The target is YciE, a ferritin-like metal-binding protein. Its binding site is a mostly helical surface where leucine, isoleucine, methionine, threonine and histidine side chains lie among charged residues.

Target sequence: MAHSLHSINSILTIVKAYEIYQNIDPTLIQDMFQWMRDEERDLYKTTVATLAQDRKLRPVFVTKKSVPEQIAWLHKTLKLKSCDMIGEHLFQVYFMKGQEKMLVSFCDSMGIEHDGKGSVDGELPETLDADKLKAAVDKLIEENGEKLTALYLSVFNLQTESGWDSLTELLEKDERIAIA

The starting design, a 63-residue minibinder: MRKKQKKILLDAYEIGIKSTPAQQKEIAKELGNISPALIIYFLFGIENGDTVDELSAFADSID

Backbone model:
């Protein structure tokens, strides 16, 4: 009987990148891949070609579509569990290279050591202080809007096996940044 | 893919398929310093359980 406490699944918790793709506002994914087409074109092309061939399609099947349609195809494909590691990497590149100021702001607000560009290169904290987290999230929303903040925090929470309890709770309860 | 980048990828992959998940993440970081696209090939191979030869053939098949 005592073992049942560990089996209680009270809510939907996003712990994998493919689950973020399944639940996030598709306009955010359109914005991310448009940025990638402009600023990381080789990564975009390789991703299209790799996912197309995994699906037994020639890359031209995707590249002949309009850009919004190409991105919609990528989004649909990245919802697959088999694409989880690729999908996570794409989020990481987007935030590290395309949203550097946002990363720096959050790390500084939380007192998390980073390389000056928001990339955490030391050990991640074991816990996130709930009061600091609430203030940092308010600041991120003010600076970047609710939708992008929701995406960023969901991706940040992937960096540990089960996420941080305080951040997971906030993502579940704060309607401004809920994606599930 | 450029011939030099392919060699770097395949050398890293040969080590990566014998490595723990934590070691694989470190290898991927090093590949990303060269090109983020190399990480895609590396992760694809790991997820599919490819041999070095299979990943090499896949890399050759991409335009």
């Amino acid at each position: 009987m005592a073992h049942s406490l560990h089996s209680i699944n009270s809510i939907l918790t996003i712990v994998k990148a493919y689950e973020i793709y399944q639940n996030i506002d598709p306009t955010l994914i359109q914005d991310m891949f448009q940025w990638m087409r402009d600023e990381e074109r080789d990564l975009y092309k390789t991703t299209v070609a790799t996912l197309a061939q995994d699906r037994k399609l020639r890359p031209v099947f995707v590249t002949k579509k309009s850009v919004p349609e190409q991105i919609a195809w990528l989004h649909k494909t990245l919802k697959l569990k088999s694409c989880d590691m690729i999908g996570e990497h794409l989020f990481q590149v987007y935030f590290m290279k395309g949203q550097e100021k946002m990363l720096v702001s959050f790390c500084d607000s939380m007192g998390i050591e980073h390389d000056g560009k928001g990339s955490v290169d030391g050990e991640l904290p074991e816990t996130l202080d709930a009061d600091k987290l609430k203030a940092a999230v308010d600041k991120l929303i003010e600076e970047n809007g609710e939708k992008l903040t929701a995406l960023y925090l969901s991706v940040f929470n992937l960096q540990t096996e089960s996420g941080w309890d305080s951040l997971t709770e906030l993502l579940e309860k704060d309607e401004r940044i809920a994606i599930a | 893919m450029r011939k030099k980048q392919k060699k770097i990828l395949l050398d890293a992959y040969e080590i990566g398929i014998k490595s723990t998940p934590a070691q694989q993440k470190e290898i991927a970081k090093e590949l990303g310093n060269i090109s983020p696209a190399l990480i895609i090939y590396f992760l694809f191979g790991i997820e599919n359980g490819d041999t070095v030869d299979e990943l090499s053939a896949f890399a050759d098949s991409i335009d």

All structures and changes in binding described here are computed, not measured. The binder initially meets the target with its third and fourth helices. Each trial modifies the parent sequence, the best design so far, and substitutions carry forward only when the variant ranks better.

Binder Pro36, in the third helix, rests against target Leu43 and makes a backbone hydrogen bond to target His89. What happens with isoleucine in place of Pro36?

Prediction: The variant ranks worse, and its placement on the target is uncertain. Proline's rigid ring may shape the backbone for that hydrogen bond.

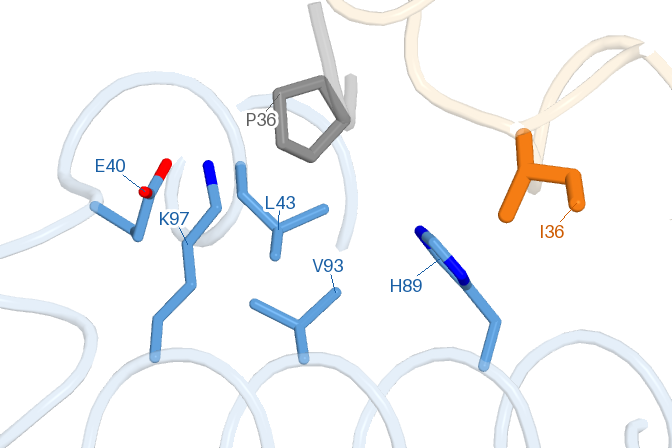
Isoleucine (orange) in place of Pro36 (gray), overlaid on the parent pose, with target residues including Leu43 and His89 in blue. Each close-up shows one of several predicted models, with close polar atoms joined by dashes; some don't hold up in repeat predictions, and the text doesn't count them.

Binder Ile46 and Glu47 touch target Met85, and Glu47 hydrogen-bonds to its backbone. Binder Asn48 and Ser61 graze target Asp54 and Gln53, respectively. What about tryptophan in place of both Ile46 and Glu47, lysine in place of Asn48 and asparagine in place of Ser61?

Prediction: Predicted affinity decreases, and no reliable complex emerges. Two bulky rings might crowd target Met85, but no substitution is tested alone.

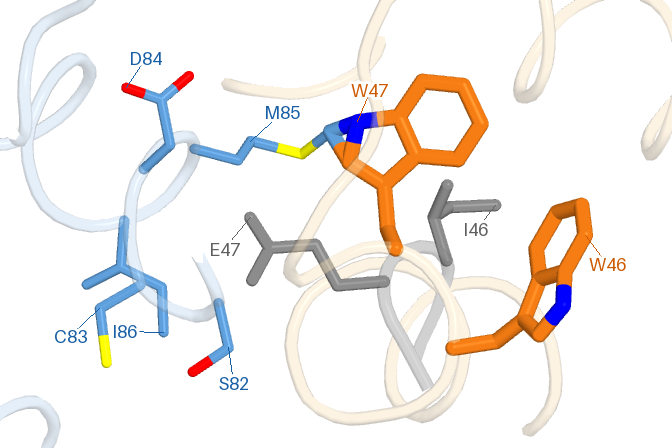
Tryptophan in place of Ile46 and Glu47, with target Ser82, Met85 and Ile86.

Binder Ile40 sits among target Leu43, Thr46, Thr50 and His89. Binder Ala37 touches target Thr46, while binder Phe44 meets target Thr50, Asp54 and Ile86. What follows from serine in place of Ala37, glutamate in place of Ile40, tyrosine in place of Phe44 and glutamine in place of Glu47?

Prediction: This combination ranks worse, with no dependable pose. Burying a charge at binder position 40 is one plausible cost.

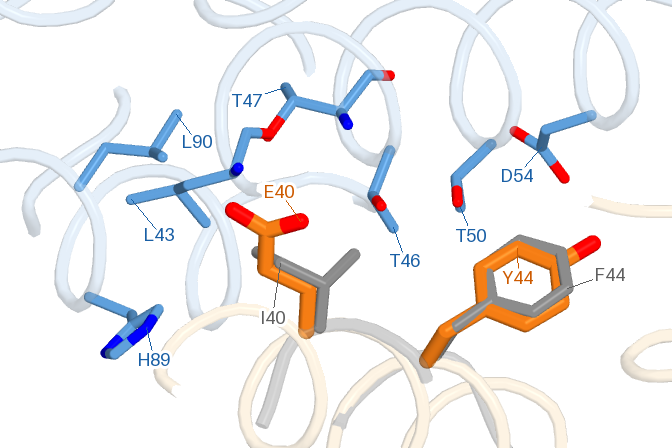
Glutamate in place of Ile40 and tyrosine in place of Phe44, overlaid on the parent pose, with target Thr46, Thr50 and His89.

In the fourth helix, binder Ile62 leans on target Ala49. How does threonine in place of Ile62 fare?

Prediction: Predicted affinity decreases, and the binding geometry is unresolved. A smaller, more polar side chain probably covers alanine's methyl group less well.

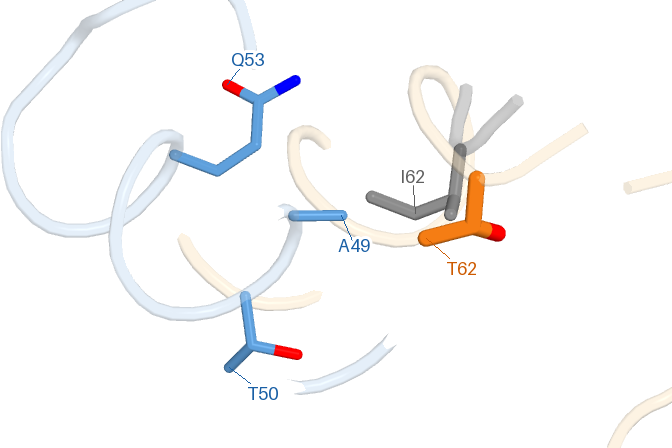
Threonine in place of Ile62, with target Ala49, Thr50 and Gln53.

Like Pro36, binder Ile39 contacts target His89. The binder's Leu43 touches target Met85, Ile86 and His89, while its Gln23 has no lasting contact. What comes of glutamate in place of both Gln23 and Pro36, leucine in place of Ile39 and alanine in place of Leu43?

Prediction: The design ranks worse and cannot be placed reliably. Losing the proline may contribute, as the first trial suggests.

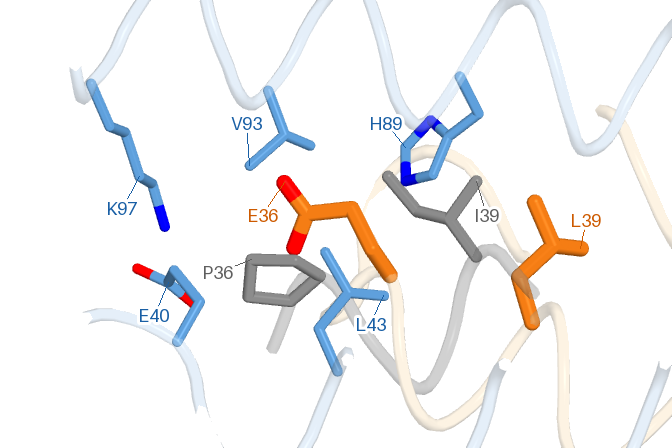
Glutamate in place of Pro36 and leucine in place of Ile39, with target Leu43, His89 and Val93.

Binder Ser61 only brushes target Gln53. Does leucine in place of Ser61 matter?

Prediction: The ranking is about the same. Leucine does settle against target Gln53, but a hydrophobic contact with this polar residue seems to offer little. The starting design remains the parent sequence.

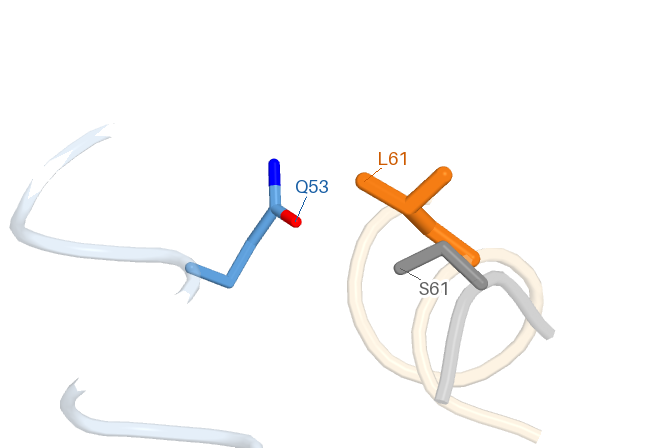
Leucine in place of Ser61, with target Gln53.

Binder Ile39 lies against target His89. What does alanine in place of Ile39 do?

Prediction: Predicted affinity increases greatly, and this becomes the parent sequence. Alanine still touches target His89. Binder Lys25, Pro36 and Ala37 gain contacts with target Met85, Val93 and Asp42, respectively. Meanwhile, binder Phe44 leaves target Ile86, and binder Ile46 and Glu47 stop packing against target Met85. The smaller side chain may let the helix seat more comfortably.

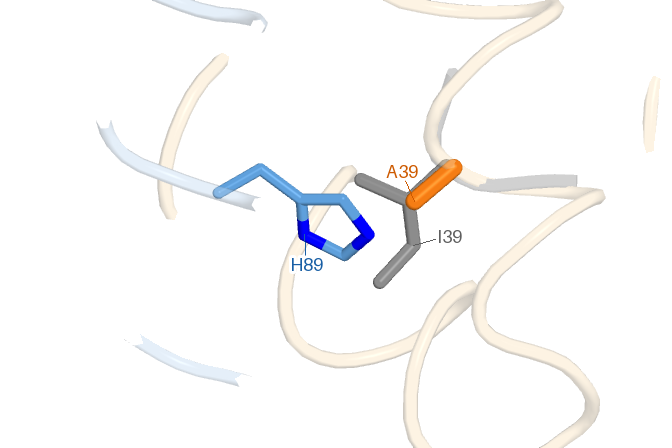
Alanine in place of Ile39, with target His89.

In the second helix, binder Lys29 scarcely reaches target Val120. What about tyrosine in place of Lys29?

Prediction: Predicted affinity is essentially unchanged, so lysine stays. The ring meets target Met96 while binder Ala37 loses target Asp42, perhaps an even trade.

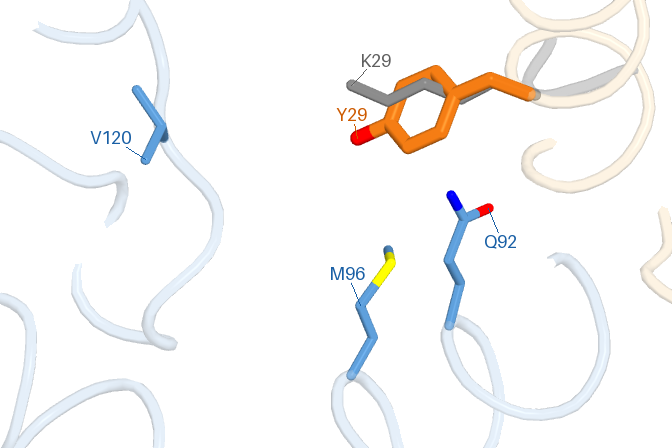
Tyrosine in place of Lys29, with target Gln92, Met96 and Val120.

Binder Pro36 now touches target Leu43 and Val93 and keeps its hydrogen bond to target His89. How does valine in place of Pro36 compare?

Prediction: It ranks far worse, without a trustworthy pose. Valine is nonpolar and similar in size, which suggests that proline's backbone geometry is what counts.

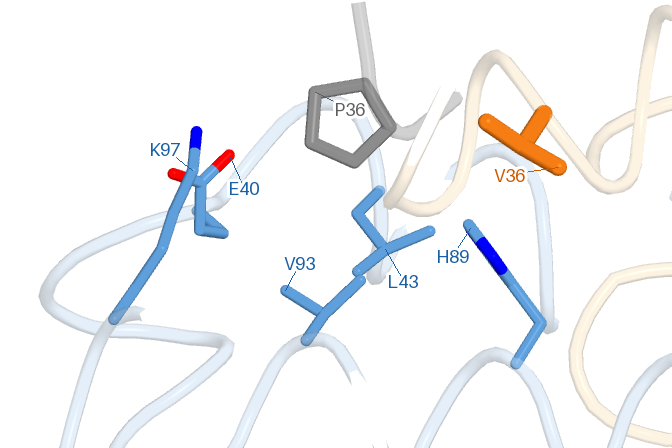
Valine in place of Pro36, overlaid on the parent pose, with target Leu43, His89 and Val93.

Binder Ala39 and Ile40 both contact target His89, with Ile40 also reaching target Leu43, Thr46, Thr50 and Ile86. Binder Phe44 and, faintly, Asn48 meet target Asp54. What happens with serine in place of Ala39, threonine in place of Ile40 and tyrosine in place of both Phe44 and Asn48?

Prediction: Predicted affinity decreases sharply, leaving the pose uncertain. New hydroxyl groups may be costly to bury, though the blame cannot be assigned to any one.

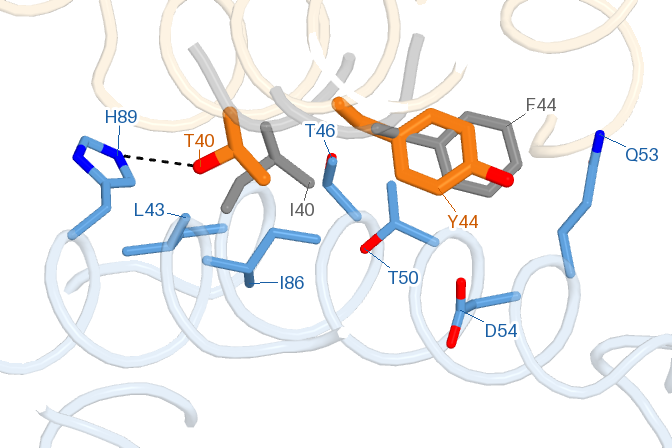
Threonine in place of Ile40 and tyrosine in place of Phe44, with target Leu43, Thr50 and Asp54.

Binder Phe44 lies across target Thr50, Gln53 and Asp54. What is the effect of asparagine in place of Phe44?

Prediction: The variant ranks better and becomes the parent sequence. Asparagine keeps the contact with target Thr50 and hydrogen-bonds to target Asp54, although binder Lys25 and Ala37 lose their recently gained contacts. An amide plausibly suits this polar patch better than a hydrophobic ring does.

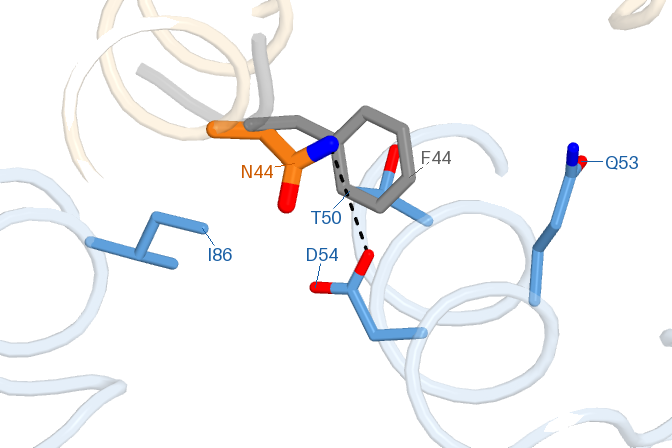
Asparagine in place of Phe44, with target Thr50, Gln53 and Asp54.

Binder Ile40 and Leu43 share target Ile86 and His89, binder Tyr41 touches target Thr46, and binder Asn44 bonds to target Asp54. What about leucine in place of both Ile40 and Tyr41, lysine in place of Leu43 and phenylalanine in place of Asn44?

Prediction: Predicted affinity increases, and all four substitutions carry forward. The binder shifts, its Leu40 exchanging target Thr50 for Met85 and its Leu41 keeping target Thr46. Binder Lys43 lies along target Met85 and hydrogen-bonds to target His89, while binder Phe44 meets target Thr50, Gln53, Met85 and Ile86. Binder Pro36 gains target Glu40 and Lys97, and binder Ala37 moves from target Thr46 to Asp42. Binder Ala39 leaves target His89, and binder Lys25 loses a salt bridge to target Glu88. More hydrophobic surroundings may now suit phenylalanine, but the credit belongs to the group.

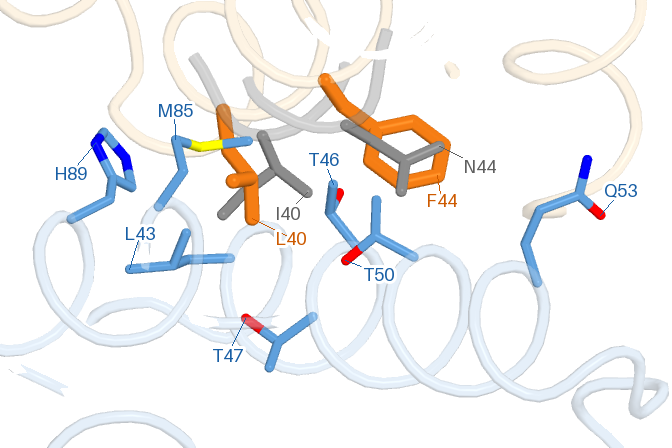
Leucine in place of Ile40 and phenylalanine in place of Asn44, with target Thr50, Met85 and His89.

In the fourth helix, binder Phe58 covers target Ala49, Thr50 and Gln53. What changes with leucine in place of Phe58?

Prediction: The ranking hardly moves, and phenylalanine stays. Leucine keeps target Ala49 and Gln53, so the ring's reach to Thr50 appears dispensable.

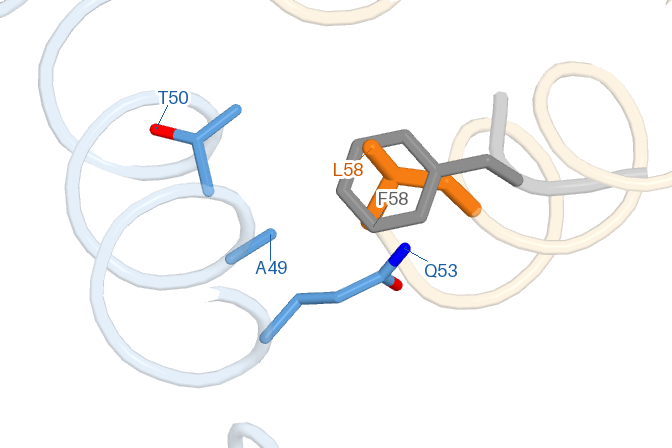
Leucine in place of Phe58, with target Ala49, Thr50 and Gln53.

Binder Lys29 now forms a salt bridge with target Asp121, and binder Glu47 touches target Met85. Binder Tyr13 and Asn33 lack stable target contacts. How about histidine in place of Tyr13, phenylalanine in place of Lys29 and lysine in place of both Asn33 and Glu47?

Prediction: Predicted affinity holds about level, and the parent sequence stands. Binder Lys47 keeps target Met85 and hydrogen-bonds to the backbone of target Ser82, and binder Phe44 gains target Asp54. The salt bridge disappears, and binder Pro36 and Leu40 lose target Lys97 and Met85, respectively. Gains and losses may cancel.

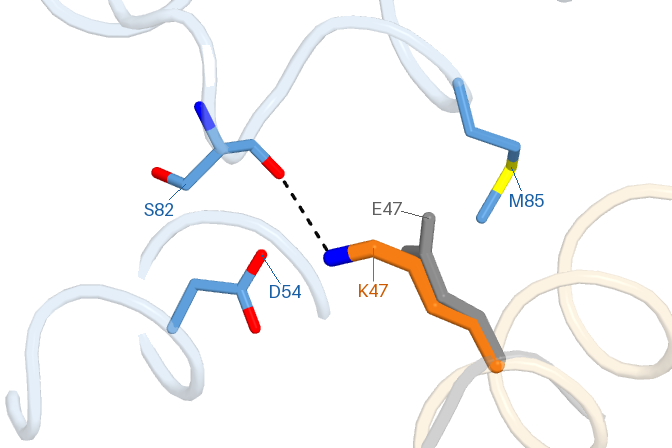
Lysine in place of Glu47, with target Asp54, Ser82 and Met85.

Binder Leu40 nestles among target Leu43, Thr46, Met85, Ile86 and His89. Binder Ala37, Glu47 and Phe58 touch target Asp42, Met85 and the Ala49 patch, respectively. What results from glutamate in place of Ala37, histidine in place of Leu40, aspartate in place of Glu47 and tyrosine in place of Phe58?

Prediction: The variant ranks far worse, and its contacts cannot be read reliably. Repulsion from target Asp42 and a polar ring in leucine's niche are both possible causes.

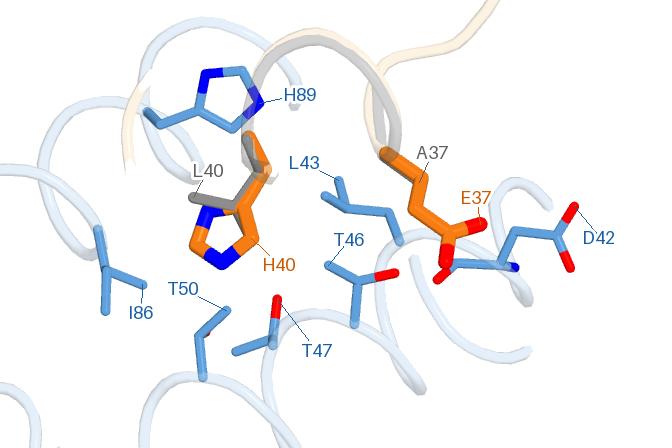
Histidine in place of Leu40 and glutamate in place of Ala37, overlaid on the parent pose, with target Asp42, Leu43 and His89.

The best design ranks far better than the start and differs from it by carrying Ala39, Leu40, Leu41 and Lys43.

Its sequence: MRKKQKKILLDAYEIGIKSTPAQQKEIAKELGNISPALALLFKFGIENGDTVDELSAFADSID

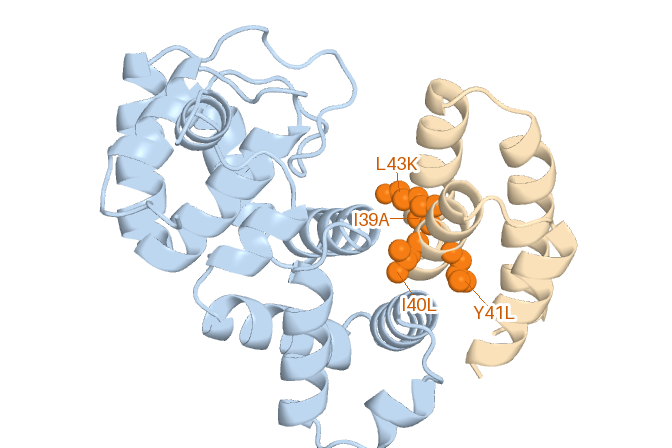
The final complex, with the target pale blue, the binder pale orange and side chains that differ from the start as orange spheres.

What does this target want from a binder? The predictions favor a third helix with proline at position 36, a small alanine at 39 and an aliphatic side chain at 40, gathered around target Leu43 and His89. Leucine at binder position 41 and lysine at 43 are supported only as part of a group. Binder position 44 appears to depend on the pose, taking asparagine beside target Asp54 or phenylalanine when it also reaches target Met85 and Ile86. On the fourth helix, the predictions favor isoleucine at 62 and accept phenylalanine or leucine at 58, both against target Ala49. They argue against replacing binder Pro36 or putting threonine at 62 and, on the evidence of combined substitutions only, against polar or charged side chains at 40.